# Minibinder designs against an exonuclease domain-containing protein from Magnoliopsida

Target sequence: MVFFDVETTAASADEGQRSVLEFGAIVVCPRRLVEVDSYHTVIRPGDMSAVSKRFAAMVDVDVASAPSFDQVAERIFGVLDGRVWAGHNIQRFDCHRIREAFAAIGRAAPEPVAIVDSLNVLAHDFGRRAGDLKMATLASYFGIGKQSHRSLDDARMNLEVLKRCATLLLLESTLPPGMLHSSAAGAITRKRSNHQEEPSSSSLVNVTPSKRKQRQGSGGKIRPKAATTTPKPCFHMILRHSRTILR

Starting binder: RKFRFSFSVPSSSSDKLFLSISSEGGKVRIKIKMNGKTFEFVFPAEDFDEDALDEIEEELRESAEDEDDKKLVKAATVLLSLLFYAFAVLKNL

Structure prediction before any mutation:
Amino acid sequence: MVFFDVETTAASADEGQRSVLEFGAIVVCPRRLVEVDSYHTVIRPGDMSAVSKRFAAMVDVDVASAPSFDQVAERIFGVLDGRVWAGHNIQRFDCHRIREAFAAIGRAAPEPVAIVDSLNVLAHDFGRRAGDLKMATLASYFGIGKQSHRSLDDARMNLEVLKRCATLLLLESTLPPGMLHSSAAGAITRKRSNHQEEPSSSSLVNVTPSKRKQRQGSGGKIRPKAATTTPKPCFHMILRHSRTILR
Amino acid sequence: RKFRFSFSVPSSSSDKLFLSISSEGGKVRIKIKMNGKTFEFVFPAEDFDEDALDEIEEELRESAEDEDDKKLVKAATVLLSLLFYAFAVLKNL
């Protein structure tokens, strides 16, 4: 899979046109959620007057000397085409900017096999506790640091934010409602985390997929069997580790 | 004690893809809904590893009937790996 982010010019007054000024991507092993490769480039737009002074000051290269989109298009295509695309708000923004940039040079755009937009994944369960679901807000919430507004750094930050959001949401499912959003932030501890929960009988046990030899369409539904046993590790140990583990 | 965690994806329809993980008495339950199809998987917590993920992914791939199903399987696979990462973090604490 590939996490990517673009930086662009401001929308033009007449047509809302934007040029890609920076592309950053990390290739991630989906099973381990670790970066295995990366690509970054600053891109010279057709109209240098559209480059903000803020962007020109942030980058460590002269934008006027950067390659044009046409000169990097083959590399960007090779990074994106035929992969699962991941990013923050990419479905509404970055995907369109990439499509427009390839169209402007008369080339076919890369195609994703699937899109995982972290904004959409987190919108229902996380948005109100972190305010507005902006990458900078989420990064601040998890103590990851400030968003640099550099495409490669922001793609890396997105992976880390997504990991920490998933871990926190899973952790919260083991707690009484409302505990993590209370004034006790940063010191949430429960004594029962030192005791295994008493098992309760479960009416459900499913057979593993290796036993689905005859499954047809949805007819392979797994039947539950066994009672439950001991509960998961202590919550306060998880919170004590959270600053270190969720890096 | 019990826990349950779920995702709803994709953005255009929350009913197209749903994943949940729950744990009770040393067992892990994975529930997946894709385009009205329901899958349930139960493992001992010690057996919820990469081989378990392979078995779940193969079951989902075998269930795909068209290109839209195949896209949902790819998305579900990524989200399942995210749930597995979160579970592994919590297990090691």

All structures and binding outcomes here come from computation, not from measurement.

## The binder's helices and their surroundings

The first variant, L53->V, leaves predicted affinity about level with the starting design. Both side chains rest against target R31 from the binder's first helix, although the binder adopts a different pose. The extra length of leucine appears unnecessary, and the start remains the working design.

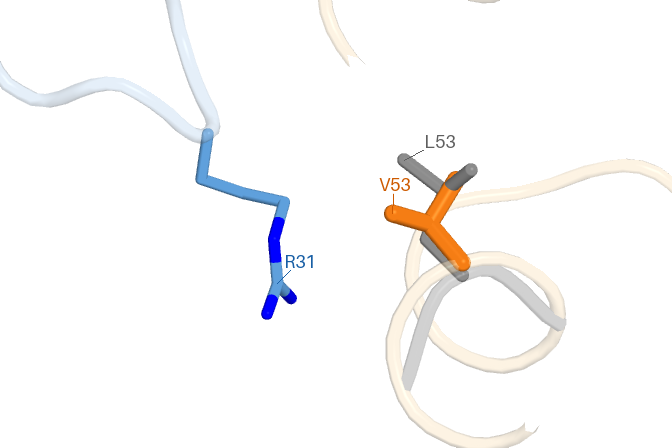
L53->V beside target R31, with the old side chain gray, the new one orange and target residues blue. These views use one predicted model apiece and draw its polar contacts as dashes; the discussion ignores those that don't recur across predictions.

E24->Q/L82->M/L90->M is predicted to destabilize the complex and is dropped. Strand position 24 has no lasting target contact either way. In the second helix, M82 keeps target L33 and L162 but loses A166, while M90 keeps L170 and trades T167 and L171 for T174. Flexible methionines may fit this surface less snugly than leucines, but the pose also changes, and no replacement can be singled out.

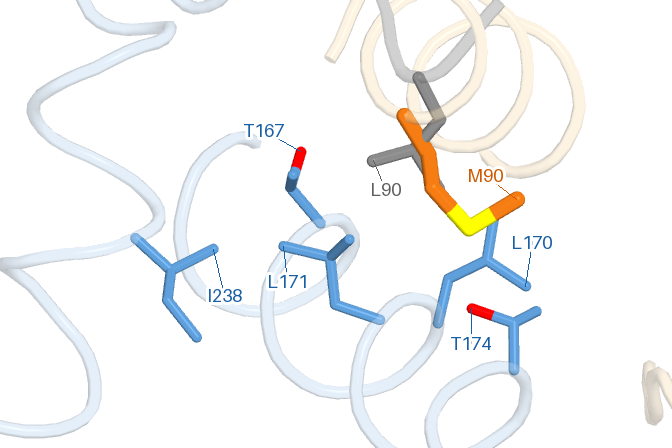
L90->M with target T167, L170, L171, T174 and I238.

With I21->L/K71->R, predicted affinity hardly moves. Strand residue L21 settles against target L170, which isoleucine only grazed, while R71, like the lysine, just brushes target V113 and A114. The binder shifts and its V9 leaves target V121, so gain and loss may cancel. Neither replacement is kept.

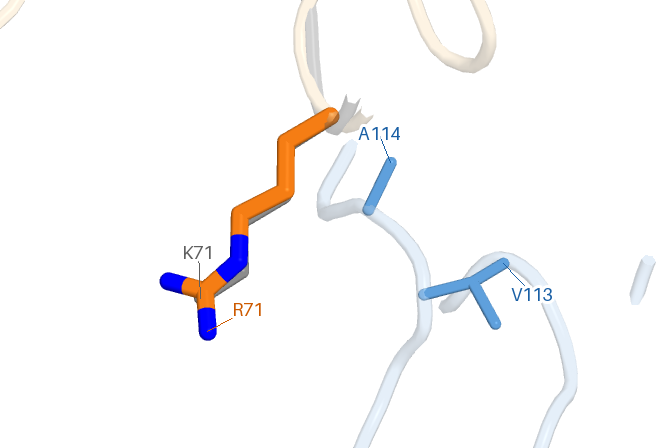
K71->R near target V113 and A114.

R1->Q/A86->K is far less likely to bind, by the model, and is discarded. Binder R1 had hydrogen-bonded to the backbone of target T174, and A86 had nestled against target A166, T167 and L170. The variant yields no reliable pose, so its contacts cannot be read. Forcing a long, charged lysine into a tight, largely nonpolar site is a plausible cause, though R1->Q may contribute.

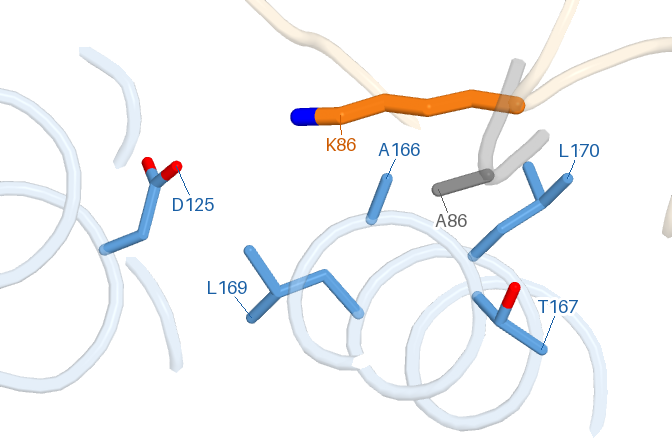
A86->K with target D125, A166, T167, L169 and L170.

E59->W makes no appreciable difference to the modelled interface and is not retained. The pose shifts, but neither residue at this first-helix position holds a target contact, so the large aromatic ring finds no partner.

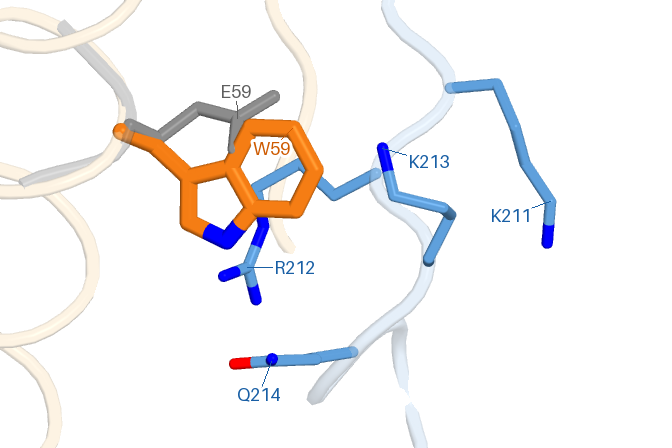
E59->W with target K211, R212, K213 and Q214.

## The N-terminal loop and the helical face

Predicted affinity rises with S6->R/S8->K, which becomes the working design. Binder S6 had only skimmed target D125 and S8 had no stable contact; neither new loop residue engages the target consistently. The pose shifts and binder V9 loses target V121. These contacts do not explain the gain.

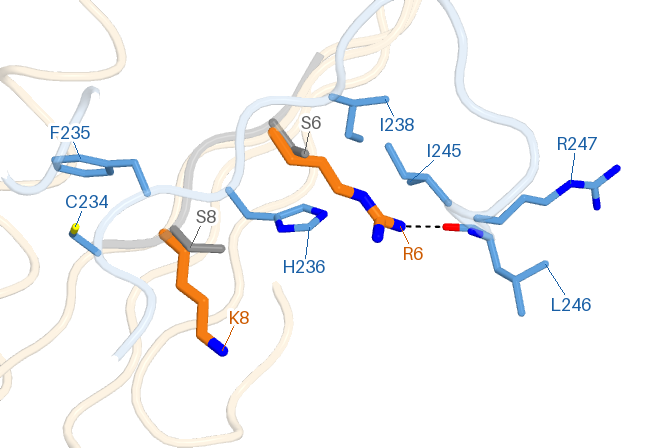
S6->R and S8->K with target C234, F235, H236, I238 and I245 to R247.

The modelled interface deteriorates sharply with K8->E/L53->A/L82->V, and the variant is set aside. As the pose shifts, E8 makes only a glancing contact with target V121. A53 gives up the packing on target R31, and V82 holds target L33 and L162 but no longer reaches A166. Shortening both leucines probably leaves gaps, although their effects cannot be separated from the charge reversal.

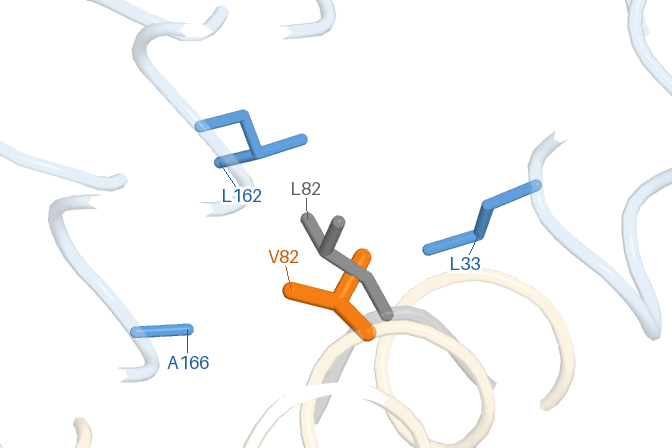
L82->V with target L33, L162 and A166.

F5->M is predicted to stabilize the complex and joins the working design. Phenylalanine in this loop lay against target L169 and L170; methionine keeps both and adds A166, perhaps because its flexible chain follows the helix surface better than a rigid ring. Binder R6 also gains a salt bridge with target D125, while binder V78 loses target V84.

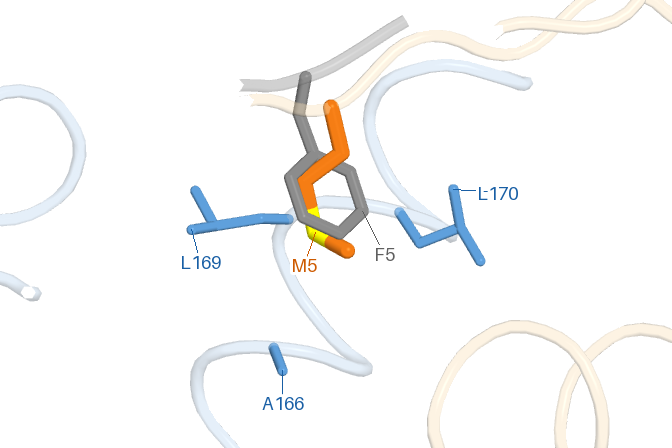
F5->M with target A166, L169 and L170.

For S11->P/A75->Q, predicted affinity is higher, and both replacements carry forward. Loop position 11 stays clear of the target. In the second helix, A75 scarcely reached target A114 and V116, whereas Q75 packs against V116 and hydrogen-bonds to the backbone of target I115. An amide suits the exposed backbone of a strand, making Q75 the likelier contributor, but proline could also help by stiffening the loop.

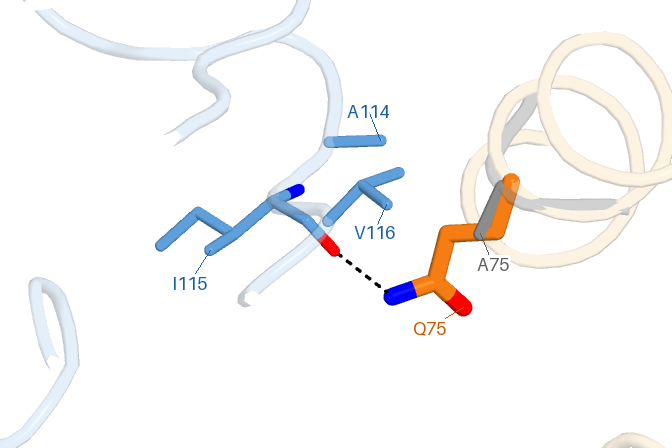
A75->Q with target A114, I115 and V116.

A86->V is predicted to destabilize the complex severely, so alanine stays. Valine adds target T167 to alanine's contacts with A166 and L170, and binder L90 gains target L246. However, binder S81 loses its hydrogen bond to the backbone of target P30, and binder V89 loses T167. The branched side chain seems to wedge the helix away from its neighboring contacts. This fits the earlier lysine result: position 86 appears to have little spare room.

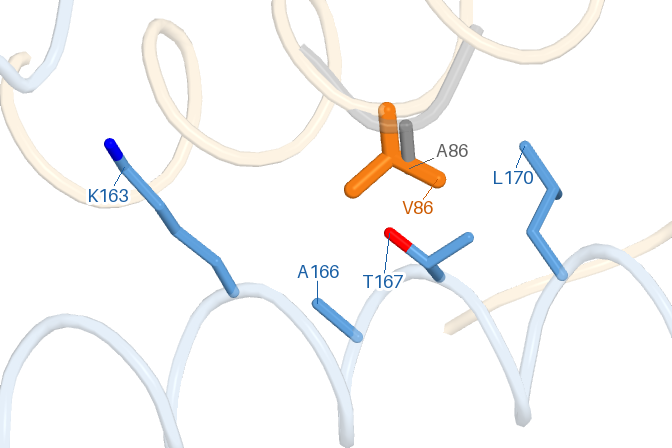
A86->V with target K163, A166, T167 and L170.

Predicted affinity falls with S12->L/L53->E, which is not adopted. Loop residue S12 barely met target Q91, while L12 lies against target V116 and V121. E53 keeps the packing on target R31 and adds a salt bridge to it. The only contact lost elsewhere is binder L90 with target T174, so the contacts explain the decline poorly. Possibly E53 crowds negative charge beside binder E50, D54 and E57.

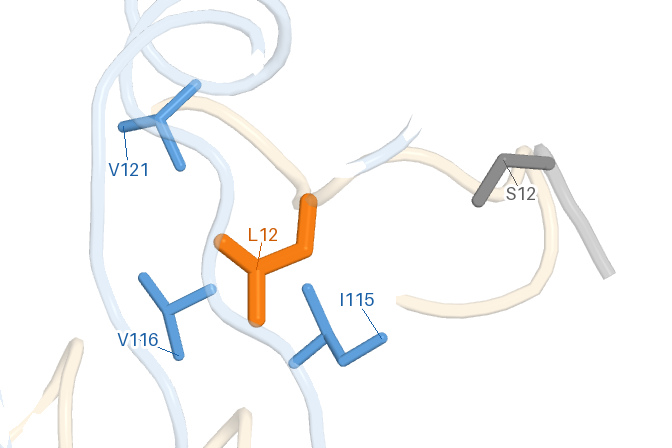
S12->L with target I115, V116 and V121.

With Q75->N/V78->I, the modelled interface deteriorates greatly, and the working design stands. N75 loses the hydrogen bond to target I115 and only grazes A114 to V116, suggesting that asparagine is too short. I78 touches target M1 and V116 just as valine did, though its added bulk may also matter. The helix shifts, with binder A86 gaining target T167 and binder L90 losing T174.

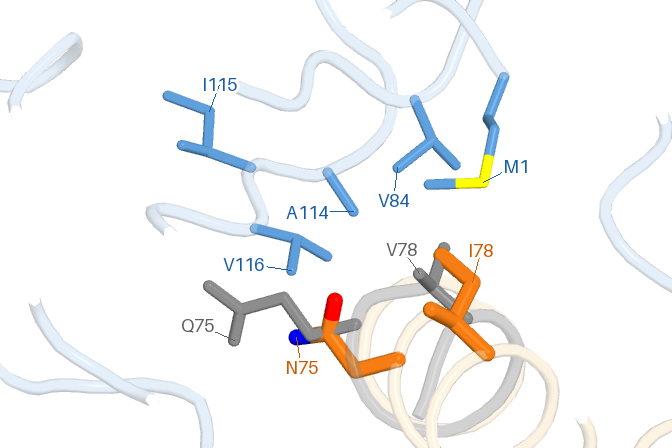
Q75->N and V78->I with target M1, V84, A114, I115 and V116.

## The loop and the first strand

K8->E/I21->L is about as likely to bind as the working design, by the model, and is not kept. Position 8 remains at the fringe of target N120, and position 21 at that of target L170. In the shifted pose, binder A86 gains target T167, while binder F3, R4 and M5 lose contacts with target T174, S173 and L169, respectively. This suggests that the earlier large loss with K8->E owed more to the shortened leucines.

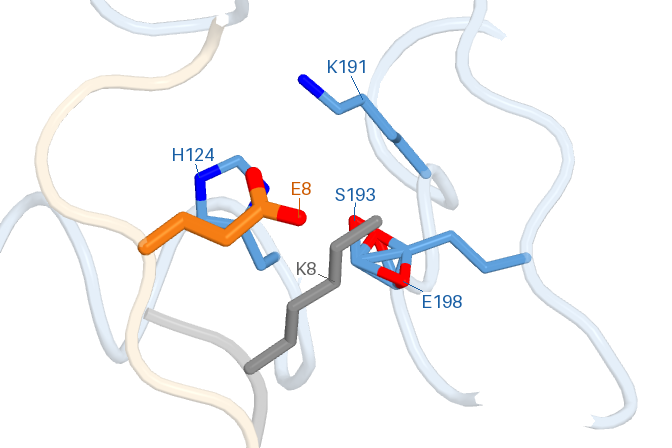
K8->E with target H124, K191, S193 and E198.

The modelled interface improves with F3->A/F7->S/K71->E, and all three enter the working design. Binder F3 had rested on target L170 and T174, and F7 on target V121; their smaller successors hold no contacts. E71 stays marginal to target V113 and A114, as lysine was. The pose changes, and the binder's first strand now pairs with the target strand running from F235 to H241. Removing the aromatic loop anchors may permit this arrangement, but no replacement is tested alone.

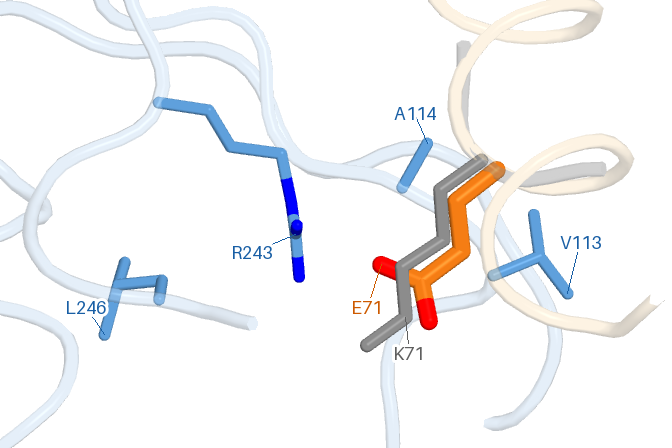
K71->E with target V113, A114, R243 and L246.

S12->D leaves predicted affinity essentially unchanged and is not carried forward. Neither side chain engages the target. The pose shifts and binder D68 loses its salt bridge with target R247, apparently at little cost.

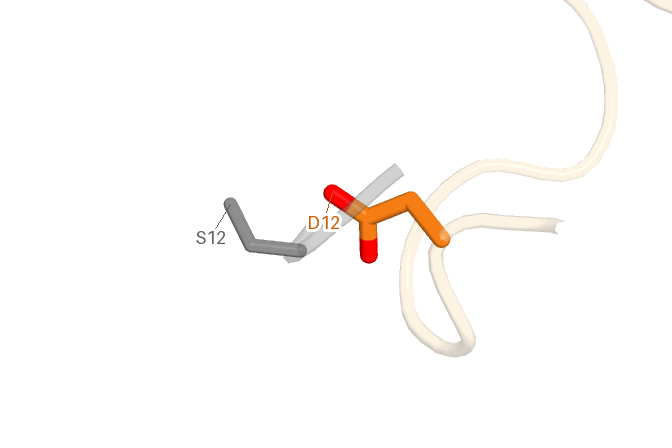
S12->D, with no target residue close enough to be drawn.

Predicted affinity also holds steady with I21->M, so isoleucine stays. Methionine keeps the packing on target F235 and trades side-chain contact with M237 for L170. The backbone hydrogen bond to target M237 survives, which may explain the tolerance. Binder L82 exchanges target K163 for A166, and binder S20 loses target I238.

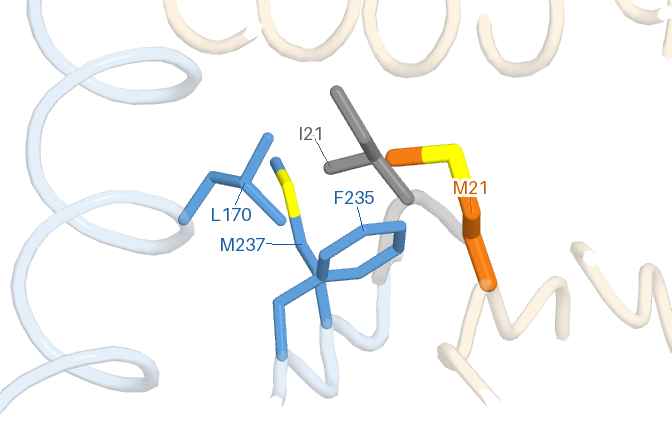
I21->M with target L170, F235 and M237.

## The interface as a whole

The best design combines F3->A/F5->M/S6->R/F7->S/S8->K/S11->P/K71->E/A75->Q. Its predicted affinity is far higher than that of the start, and its interface is modelled with confidence.

Best binder: RKARMRSKVPPSSSDKLFLSISSEGGKVRIKIKMNGKTFEFVFPAEDFDEDALDEIEEELRESAEDEDDKELVKQATVLLSLLFYAFAVLKNL

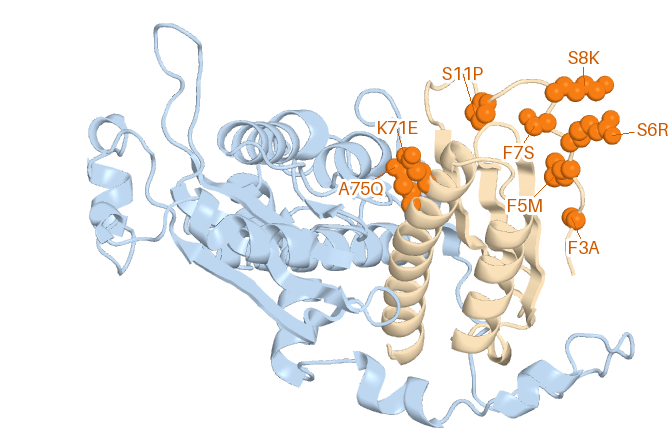
The whole complex, with the target pale blue, the binder pale orange and side chains that differ from the start as orange spheres.

The predictions favor a binder whose helix and strand share the interface. On the second helix, nonpolar V78, L79, L82, L83 and L90 cover target M1, L33, V116, L162, L170, M237 and L239. Position 86 is best left as alanine against target A166 and L170. At position 75, the favored residue is glutamine, long enough to reach the backbone of target I115.

On the strand, binder L17, L19, I21 and S23 make backbone hydrogen bonds with target H241, L239, M237 and F235, and position 21 accepts either isoleucine or methionine. On the first helix, acidic E50, D54 and E57 meet target R31 and R32, with leucine or valine suiting position 53.

The predictions argue against enlarging A86 and, less conclusively, against shortening Q75, replacing L82 or L90, or placing alanine or glutamate at position 53. They also give no reason to preserve the loop phenylalanines, since the best design lacks all three.